Client: The target is a putative transcriptional regulator from Bacillales: MIVIKLKETMKAQGYNIGTLAEAAGMHRNGISKILRGVNSGIEYETLERLCKALSCKVGDIIEYVEEDSAE

The starting nanobody, numbered sequentially along its chain, is: QVQLQESGGGLVQAGGSLRLSCTTSGFTSDDYIVSWFRQAPGEEREFVGRINVRGGEIRYADSVKGRFTISRDNAKNTFYLQMNSLKTEDTAVYYCAAFDLGRQRSYWGQGTQVTVSS

The predicted pose of the binder on its target:
Amino acid sequence: MIVIKLKETMKAQGYNIGTLAEAAGMHRNGISKILRGVNSGIEYETLERLCKALSCKVGDIIEYVEEDSAE
Amino acid sequence: QVQLQESGGGLVQAGGSLRLSCTTSGFTSDDYIVSWFRQAPGEEREFVGRINVRGGEIRYADSVKGRFTISRDNAKNTFYLQMNSLKTEDTAVYYCAAFDLGRQRSYWGQGTQVTVSS
């Protein structure tokens, strides 16, 4: 399954939804949706904006994890 | 294991300067964010600034931008917070923290007290 890692990655750097939205040039609602995990997809540009703002890799925002091997 | 230890705190007059150190050990890669936070009594912990160990990119909170500077020792074991033009509202316990991006784990120092008197 796809796991969203954005919450802890942003929190560790002192961001909240509002300040991350500002730093990434995104709407607050866009970040909120990603955190809830309700997106059917994330655009490449959105991933790039988040990685730049958070100084991280795509795998620090989103990761594929096999459910039966997650433990 | 990842360990962090702050030092350099103390009493300083308003308008003065102070340099905090964060000595680190146990980093297994460059995949860490090193951050400074501060907490005054009865208040929530406040972000001060961070440096990405990979690439060295730095971000500051607006409340300290232009007055505080984060830097790193070439030996890679020590991160600094240079605090200039200190104000009484900068009084707090200052913490350094490391976030392991891969493991999604945070490690914290024990804190160092900074007191700014008028």

Consultant: Every structure and outcome here is a computed prediction, with no binding measurements behind it.

Client: In terms of binding, is the nanobody's N52E, F99E variant an improvement or a regression over the start?

Consultant: A predicted regression. The mutations put negative charges in place of a CDR2 amide and a CDR3 aromatic ring. Neither design is placed reliably on the target, so contacts cannot explain the loss. The start remains the parent, the best design so far, on which the next variant is built.

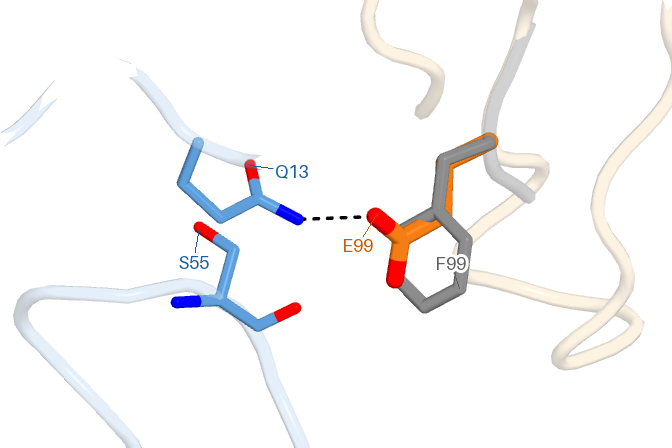
F99E near target Q13 and S55, with the parent overlaid on the variant's pose, the old side chain in gray, the new in orange and target residues in blue. These views use one predicted model apiece and draw its polar contacts as dashes; the description keeps to bonds found in a majority of the models.

Client: Does the R50Y, G102T variant retain, exceed or fall short of the parent's binding?

Consultant: It is predicted to fall short. CDR2 trades a positive charge for an aromatic ring, and a flexible CDR3 glycine becomes a branched threonine. The binding geometry is too uncertain to say which matters.

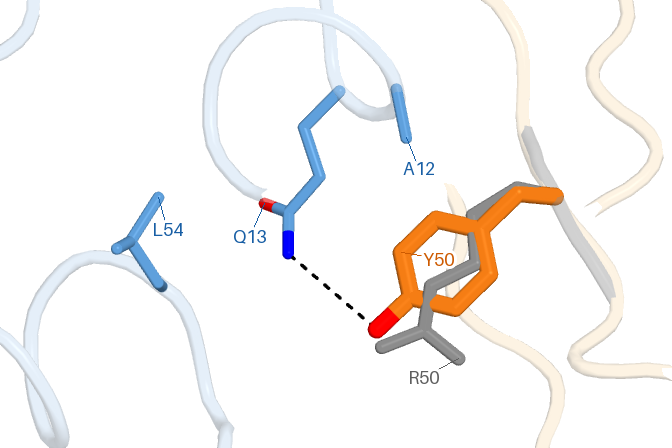
R50Y with target A12, Q13 and L54, the parent overlaid on the variant's pose.

Client: Would N52Y with Q104D leave the nanobody binding any differently?

Consultant: Yes, more weakly, by prediction. CDR2 gains bulk, while a CDR3 amide becomes a shorter, acidic side chain. There is still no dependable interface from which to read a cause.

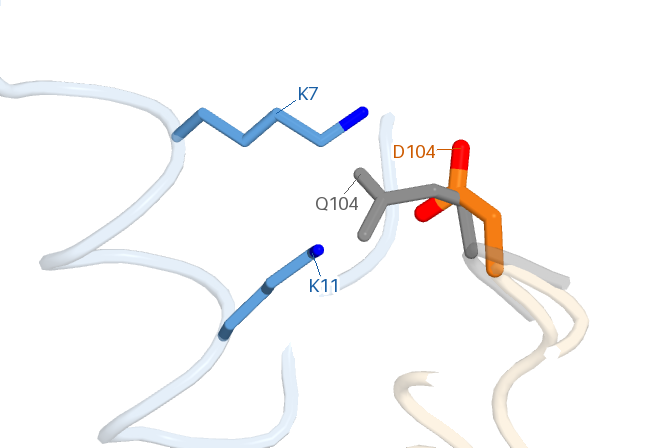
Q104D with target K7 and K11, the parent overlaid on the variant's pose.

Client: How do R50Q and R59I alter the interaction with the target?

Consultant: The modelled interaction is diminished. CDR2 gives up two arginines, one for a neutral amide and one for a hydrophobic branch. Their charge or reach may be missed, but the uncertain structures cannot confirm that.

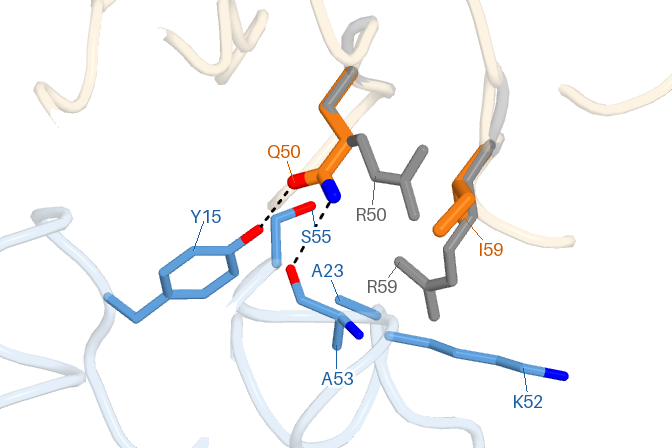
R50Q and R59I with target Y15, A53 and S55, the parent overlaid on the variant's pose.

Client: Is this binder improved by I33A with R59S?

Consultant: It appears not; predicted binding worsens. Both mutations shorten side chains, removing hydrophobic surface from CDR1 and a positive charge from CDR2. How either design sits on the target remains unresolved.

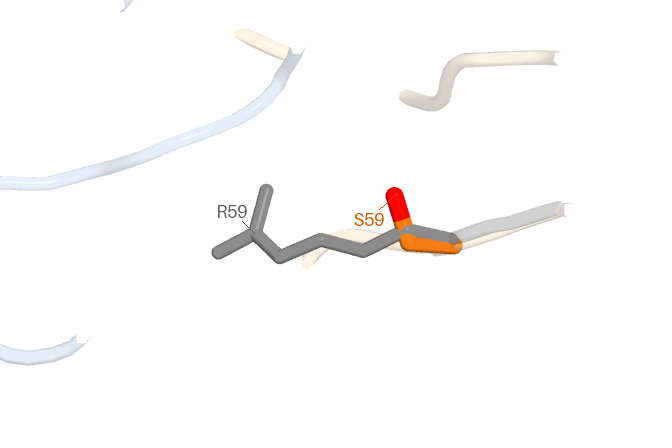
R59S, the parent overlaid on the variant's pose, with no target residue near enough to draw.

Client: What would you expect R54I and F99P to do to binding strength, if anything?

Consultant: Probably weaken it, according to the prediction. A CDR2 arginine turns hydrophobic, and CDR3 exchanges its phenylalanine for a proline that restricts the backbone. No trustworthy contacts separate those effects, and the start stays the parent.

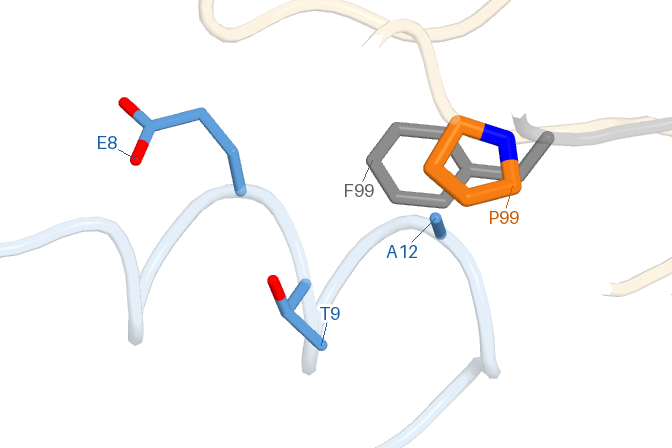
F99P with target E8, T9 and A12.

Client: Is the D31N, G102S variant an improvement or a regression?

Consultant: A predicted improvement, and the nanobody now has a well-defined position. N31 in CDR1 hydrogen-bonds to target D60, while S102 in CDR3 just grazes target K5. An aspartate facing target D60 would be repelled, whereas the similarly sized asparagine can donate a hydrogen bond. That is a plausible explanation, though neither mutation is tested alone. Both carry forward into the new parent.

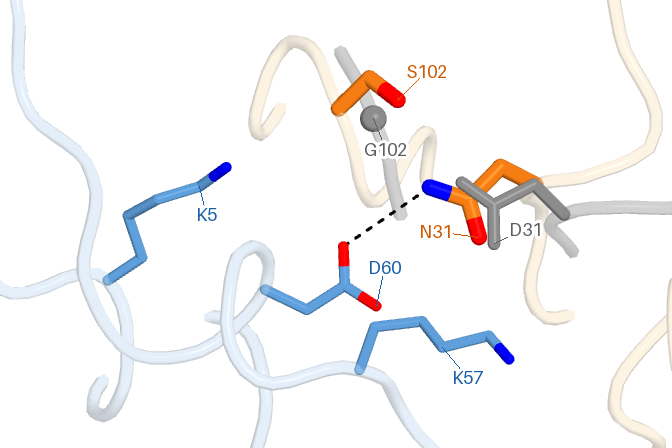
D31N and G102S with target K5, K57 and D60.

Client: Does adding N52S and E57D retain, exceed or fall short of that parent's binding?

Consultant: It exceeds it by a wide predicted margin. Both CDR2 positions face S55 in a target loop. N52 hydrogen-bonds to that residue's backbone, while the smaller S52 only brushes it. Meanwhile, E57 merely rests against target S55, but D57 forms a hydrogen bond with it. The shorter acid may hold its carboxylate at a better distance from the hydroxyl. The pair joins the parent.

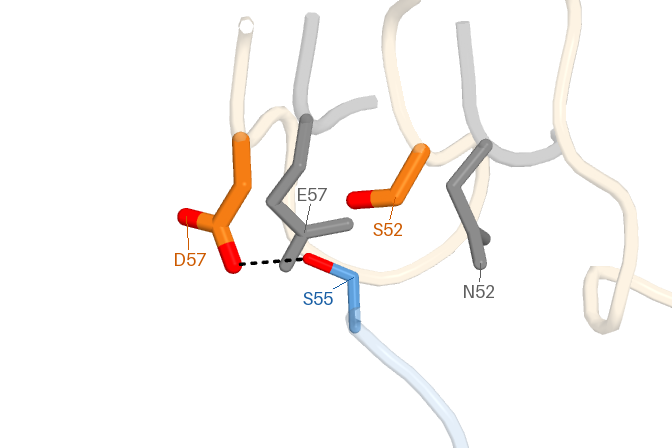
N52S and E57D around target S55.

Client: Would S29D with G55T make the nanobody bind any differently?

Consultant: Yes, more strongly in the prediction. Position 29 in CDR1 makes no consistent target contact before or after, and the new T55 in CDR2 only skims target S55. Elsewhere, binder R54 gains a hydrogen bond to the backbone of target C56, and the backbone of binder S102 gains one to target K5, while binder R50 loses its bond to target S55. The benefit may therefore be indirect, through how the loops settle. This variant becomes the parent.

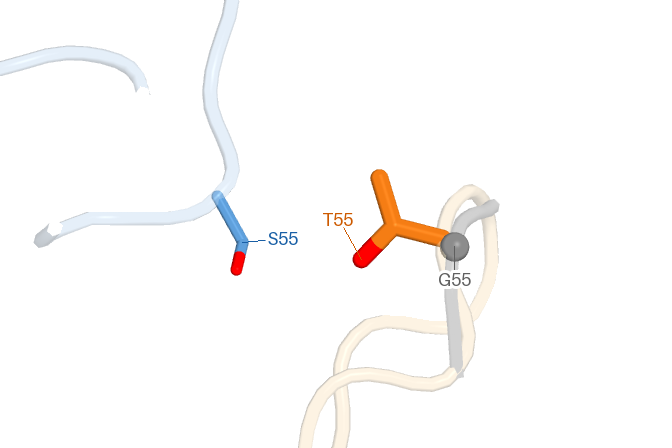
G55T beside target S55.

Client: How do R54E and R59F alter the interaction?

Consultant: It is greatly diminished in the model. In the parent's CDR2, R54 bonds to the backbone of target C56 and lies against target K57. R59 hydrogen-bonds to the target's Q13 backbone and to its Y15, also resting against that tyrosine. Reversing the charge beside a lysine looks attractive, yet the variant loses its defined placement. Glutamate and phenylalanine side chains cannot donate arginine's hydrogen bonds, which may outweigh any relief from repulsion. Neither is kept.

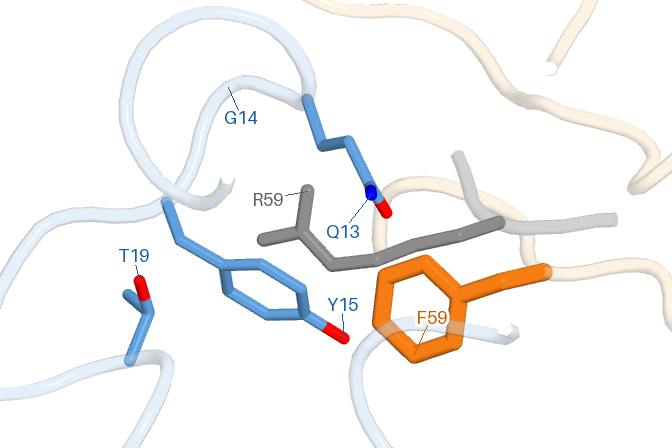
R59F with target Q13, G14, Y15 and T19.

Client: Is the binder improved by R50I with L101R?

Consultant: It appears not; predicted binding worsens sharply. The parent's R50 lies along target Q13, hydrogen-bonding to it and to the backbone of target A53. L101 in CDR3 nestles against target C56 and D60. Isoleucine cannot supply those bonds, and arginine may fit the leucine's space poorly, but the variant's position is too doubtful to assign blame. The parent stands.

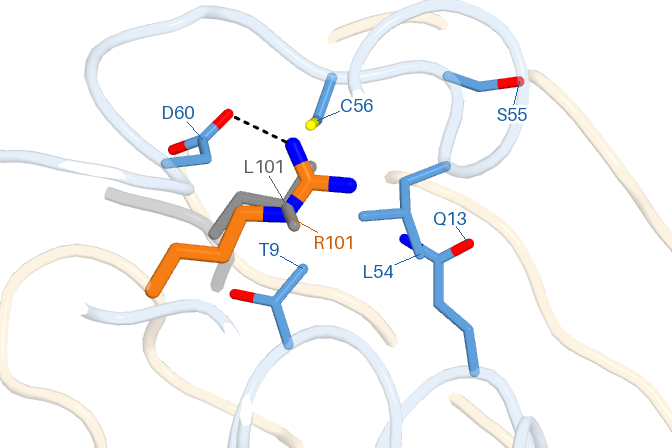
L101R with target residues including S55, C56 and D60.

Client: What would you expect from I33Q with L101P?

Consultant: Probably weaker binding, the prediction says. Q33 keeps the isoleucine's contact with target Q13 and adds a hydrogen bond to the backbone of target S55. P101 still meets target D60 and gains a backbone hydrogen bond to target K5, but leaves target C56, to which binder R54 also loses its bond. The new hydrogen bonds may not compensate for the loosened hold on that cysteine. The parent is unchanged.

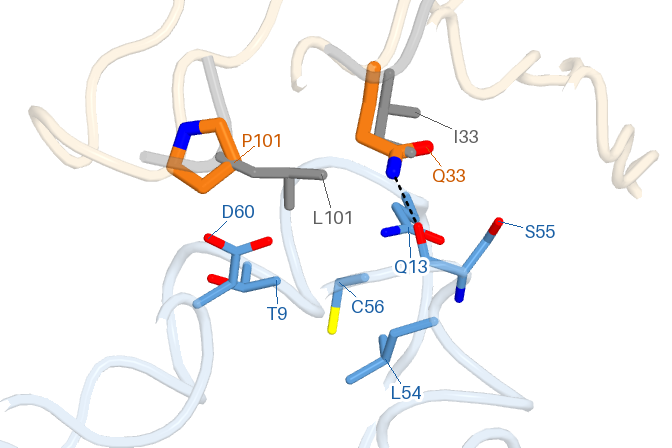
I33Q and L101P with target Q13, S55, C56 and D60.

Client: Is the I33V, Q104H variant an improvement or a regression?

Consultant: Neither; its predicted binding is on par. Valine touches target Q13 as isoleucine does. In CDR3, Q104 lies against target K5 and hydrogen-bonds to target T9, whereas H104 lies against target K5 and E8. Binder R50 regains its bond to target S55, while binder R54 and S102 lose theirs to target C56 and K5. The exchanges seem to balance, and the parent stays.

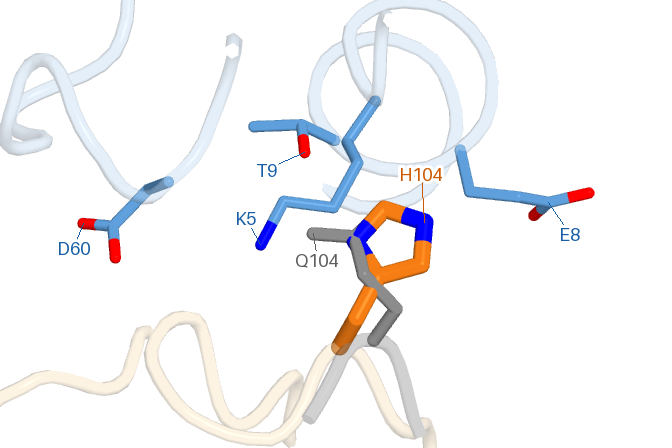
Q104H with target K5, E8, T9 and D60.

Client: Does the S52D, R59Y variant retain, exceed or fall short of the parent's binding?

Consultant: It falls far short in the prediction, and the nanobody sits differently. D52 loses the serine's light touch on target S55. Y59 rests against target Q13 and G14, without the arginine's hydrogen bonds to target Q13 and Y15. Those lost bonds could be responsible, as could an extra acid near binder D57. Neither mutation carries forward.

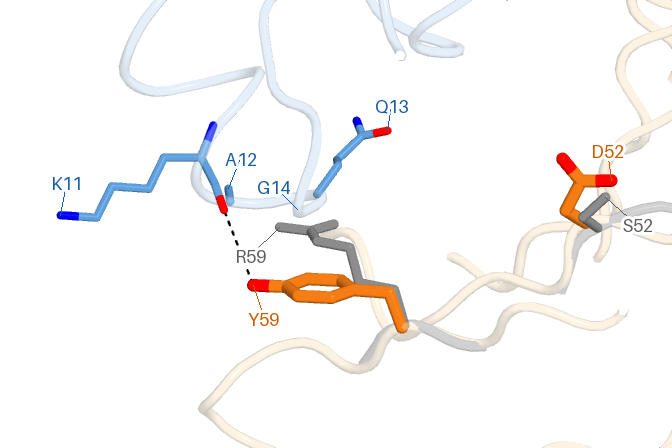
S52D and R59Y with target K11, A12, Q13 and G14, the parent overlaid on the variant's pose.

Client: Would R50H with F99L leave it binding any differently?

Consultant: Yes, it is expected to bind much more weakly, with no reliable placement. The parent's F99 covers E8, T9 and A12 on a target helix, where leucine would offer less flat surface. Histidine is probably too short to bridge target Q13 and A53 as R50 does. Either loss could matter, and the parent keeps both residues.

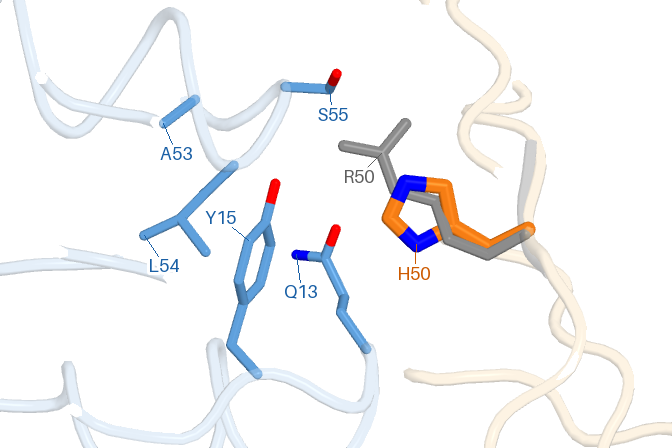
R50H with target residues including Q13, A53 and S55.

Client: How do R54L and R59T alter the interaction?

Consultant: The computed interaction is severely diminished, and the variant has no clear position. Leucine's side chain cannot bond to the backbone of target C56, and threonine probably cannot span target Q13 and Y15. As with R54E and R59F, replacing these arginines together is costly, though their separate shares are unknown. The parent holds.

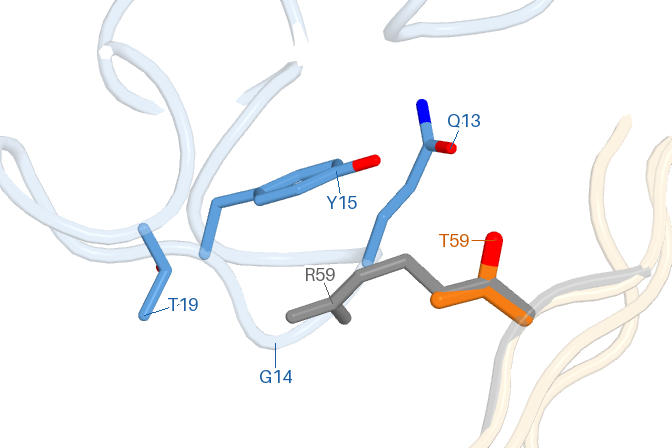
R59T with target Q13, G14, Y15 and T19, the variant overlaid on the parent's pose.

Client: Is the binder improved by I33L with S52N?

Consultant: It appears not; predicted binding hardly changes. L33 preserves the contact with target Q13, and N52 replaces a glancing touch with hydrogen bonds to the side chain and backbone of target S55. However, binder R50 loses its close fit against target Q13 and its bond to target A53, and binder R54 loses its bond to target C56. The parent stays. Since asparagine returns without evident cost, E57D may account for more of the earlier gain than N52S, although the other differences cloud that inference.

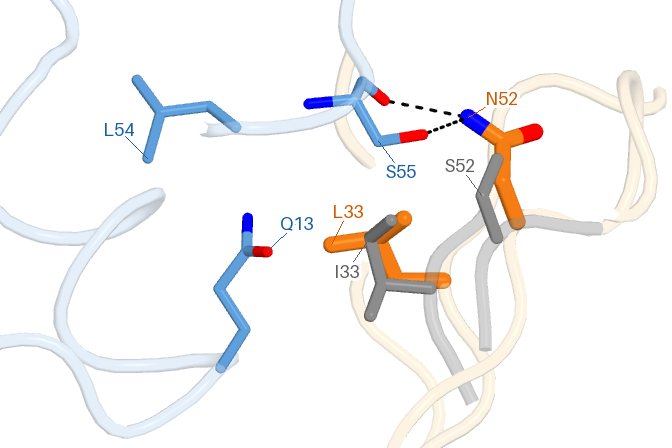
I33L and S52N with target Q13, L54 and S55.

Client: What would you expect L101H and Q104Y to do to binding strength?

Consultant: Probably nothing; the prediction is about level. H101 keeps the leucine's contacts with target C56 and D60 and bonds to the backbone of target S55. Y104 gives up the bond to target T9, lies against target K5 and E8, and hydrogen-bonds to the target backbone at L6, K7 and E8. Binder framework residue F37 also reaches target A12. Against that, binder R59 and S102 lose their bonds to target Y15 and K5, perhaps cancelling the gains. The parent is retained.

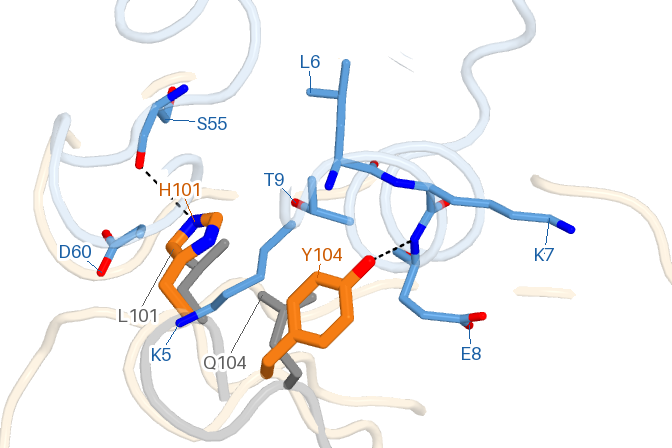
L101H and Q104Y with target K5 through T9, S55 and D60.

Client: Is the R54S, F99G variant an improvement or a regression?

Consultant: A large predicted regression, with no dependable binding geometry. Serine lacks the arginine's reach toward target C56 and K57, and glycine leaves no side chain to cover target E8, T9 and A12. Stripping two separate parts of the interface plausibly explains the drop. Neither mutation is kept.

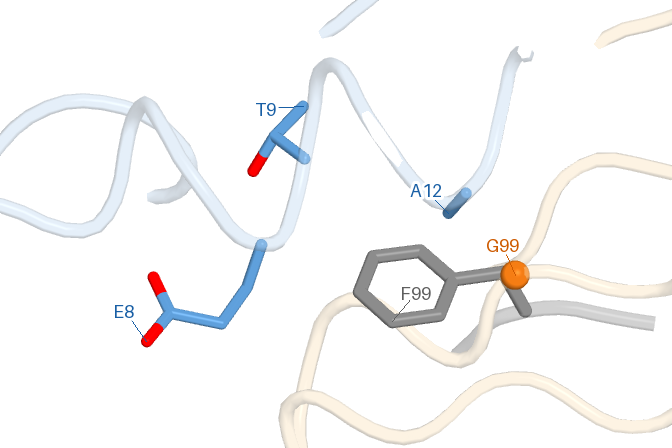
F99G with target E8, T9 and A12.

Client: Which design ranks best overall?

Consultant: The one carrying S29D, D31N, N52S, G55T, E57D and G102S. Its interface is confidently modelled, and its predicted binding is far better than the start's: QVQLQESGGGLVQAGGSLRLSCTTSGFTDDNYIVSWFRQAPGEEREFVGRISVRTGDIRYADSVKGRFTISRDNAKNTFYLQMNSLKTEDTAVYYCAAFDLSRQRSYWGQGTQVTVSS

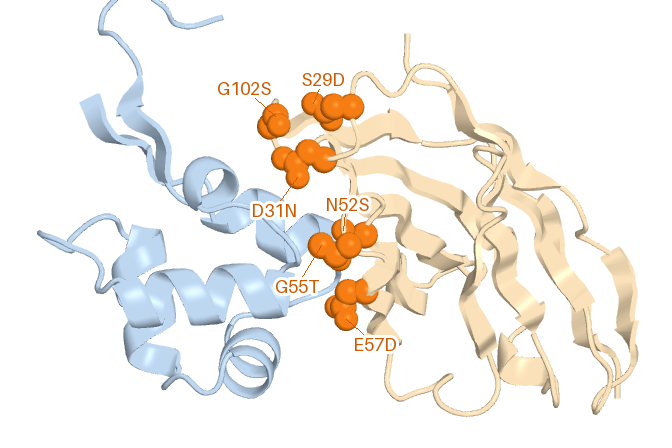
The whole final complex, with the target in pale blue, the binder in pale orange and side chains that differ from the start as orange spheres.

Client: So what does this target want from a binder?

Consultant: The predictions favor long hydrogen-bond donors in CDR2: R50 for target Q13 and the A53 backbone, R54 for the target's C56 backbone, and R59 for target Y15 and the Q13 backbone. They also favor the aromatic F99 over the target helix at E8, T9 and A12. Every variant replacing any of these fares worse, though always with a second mutation present. Binder S35 and F47 add contacts along target A12 to G14.

Around that core, they favor a neutral amide at binder position 31 facing target D60, a short acid at 57 facing target S55, and serine at 102 beside target K5, along with binder D29 and T55, each supported only as part of a pair. There seems to be latitude elsewhere in the binder: isoleucine, valine or leucine at 33, serine or asparagine at 52, leucine or histidine at 101, and glutamine, histidine or tyrosine at 104.

The predictions argue against removing those arginines or the ring at 99 and, more tentatively, against an acid at 52 or proline or arginine at 101. They favor preserving the core contacts over trading them for new hydrogen bonds.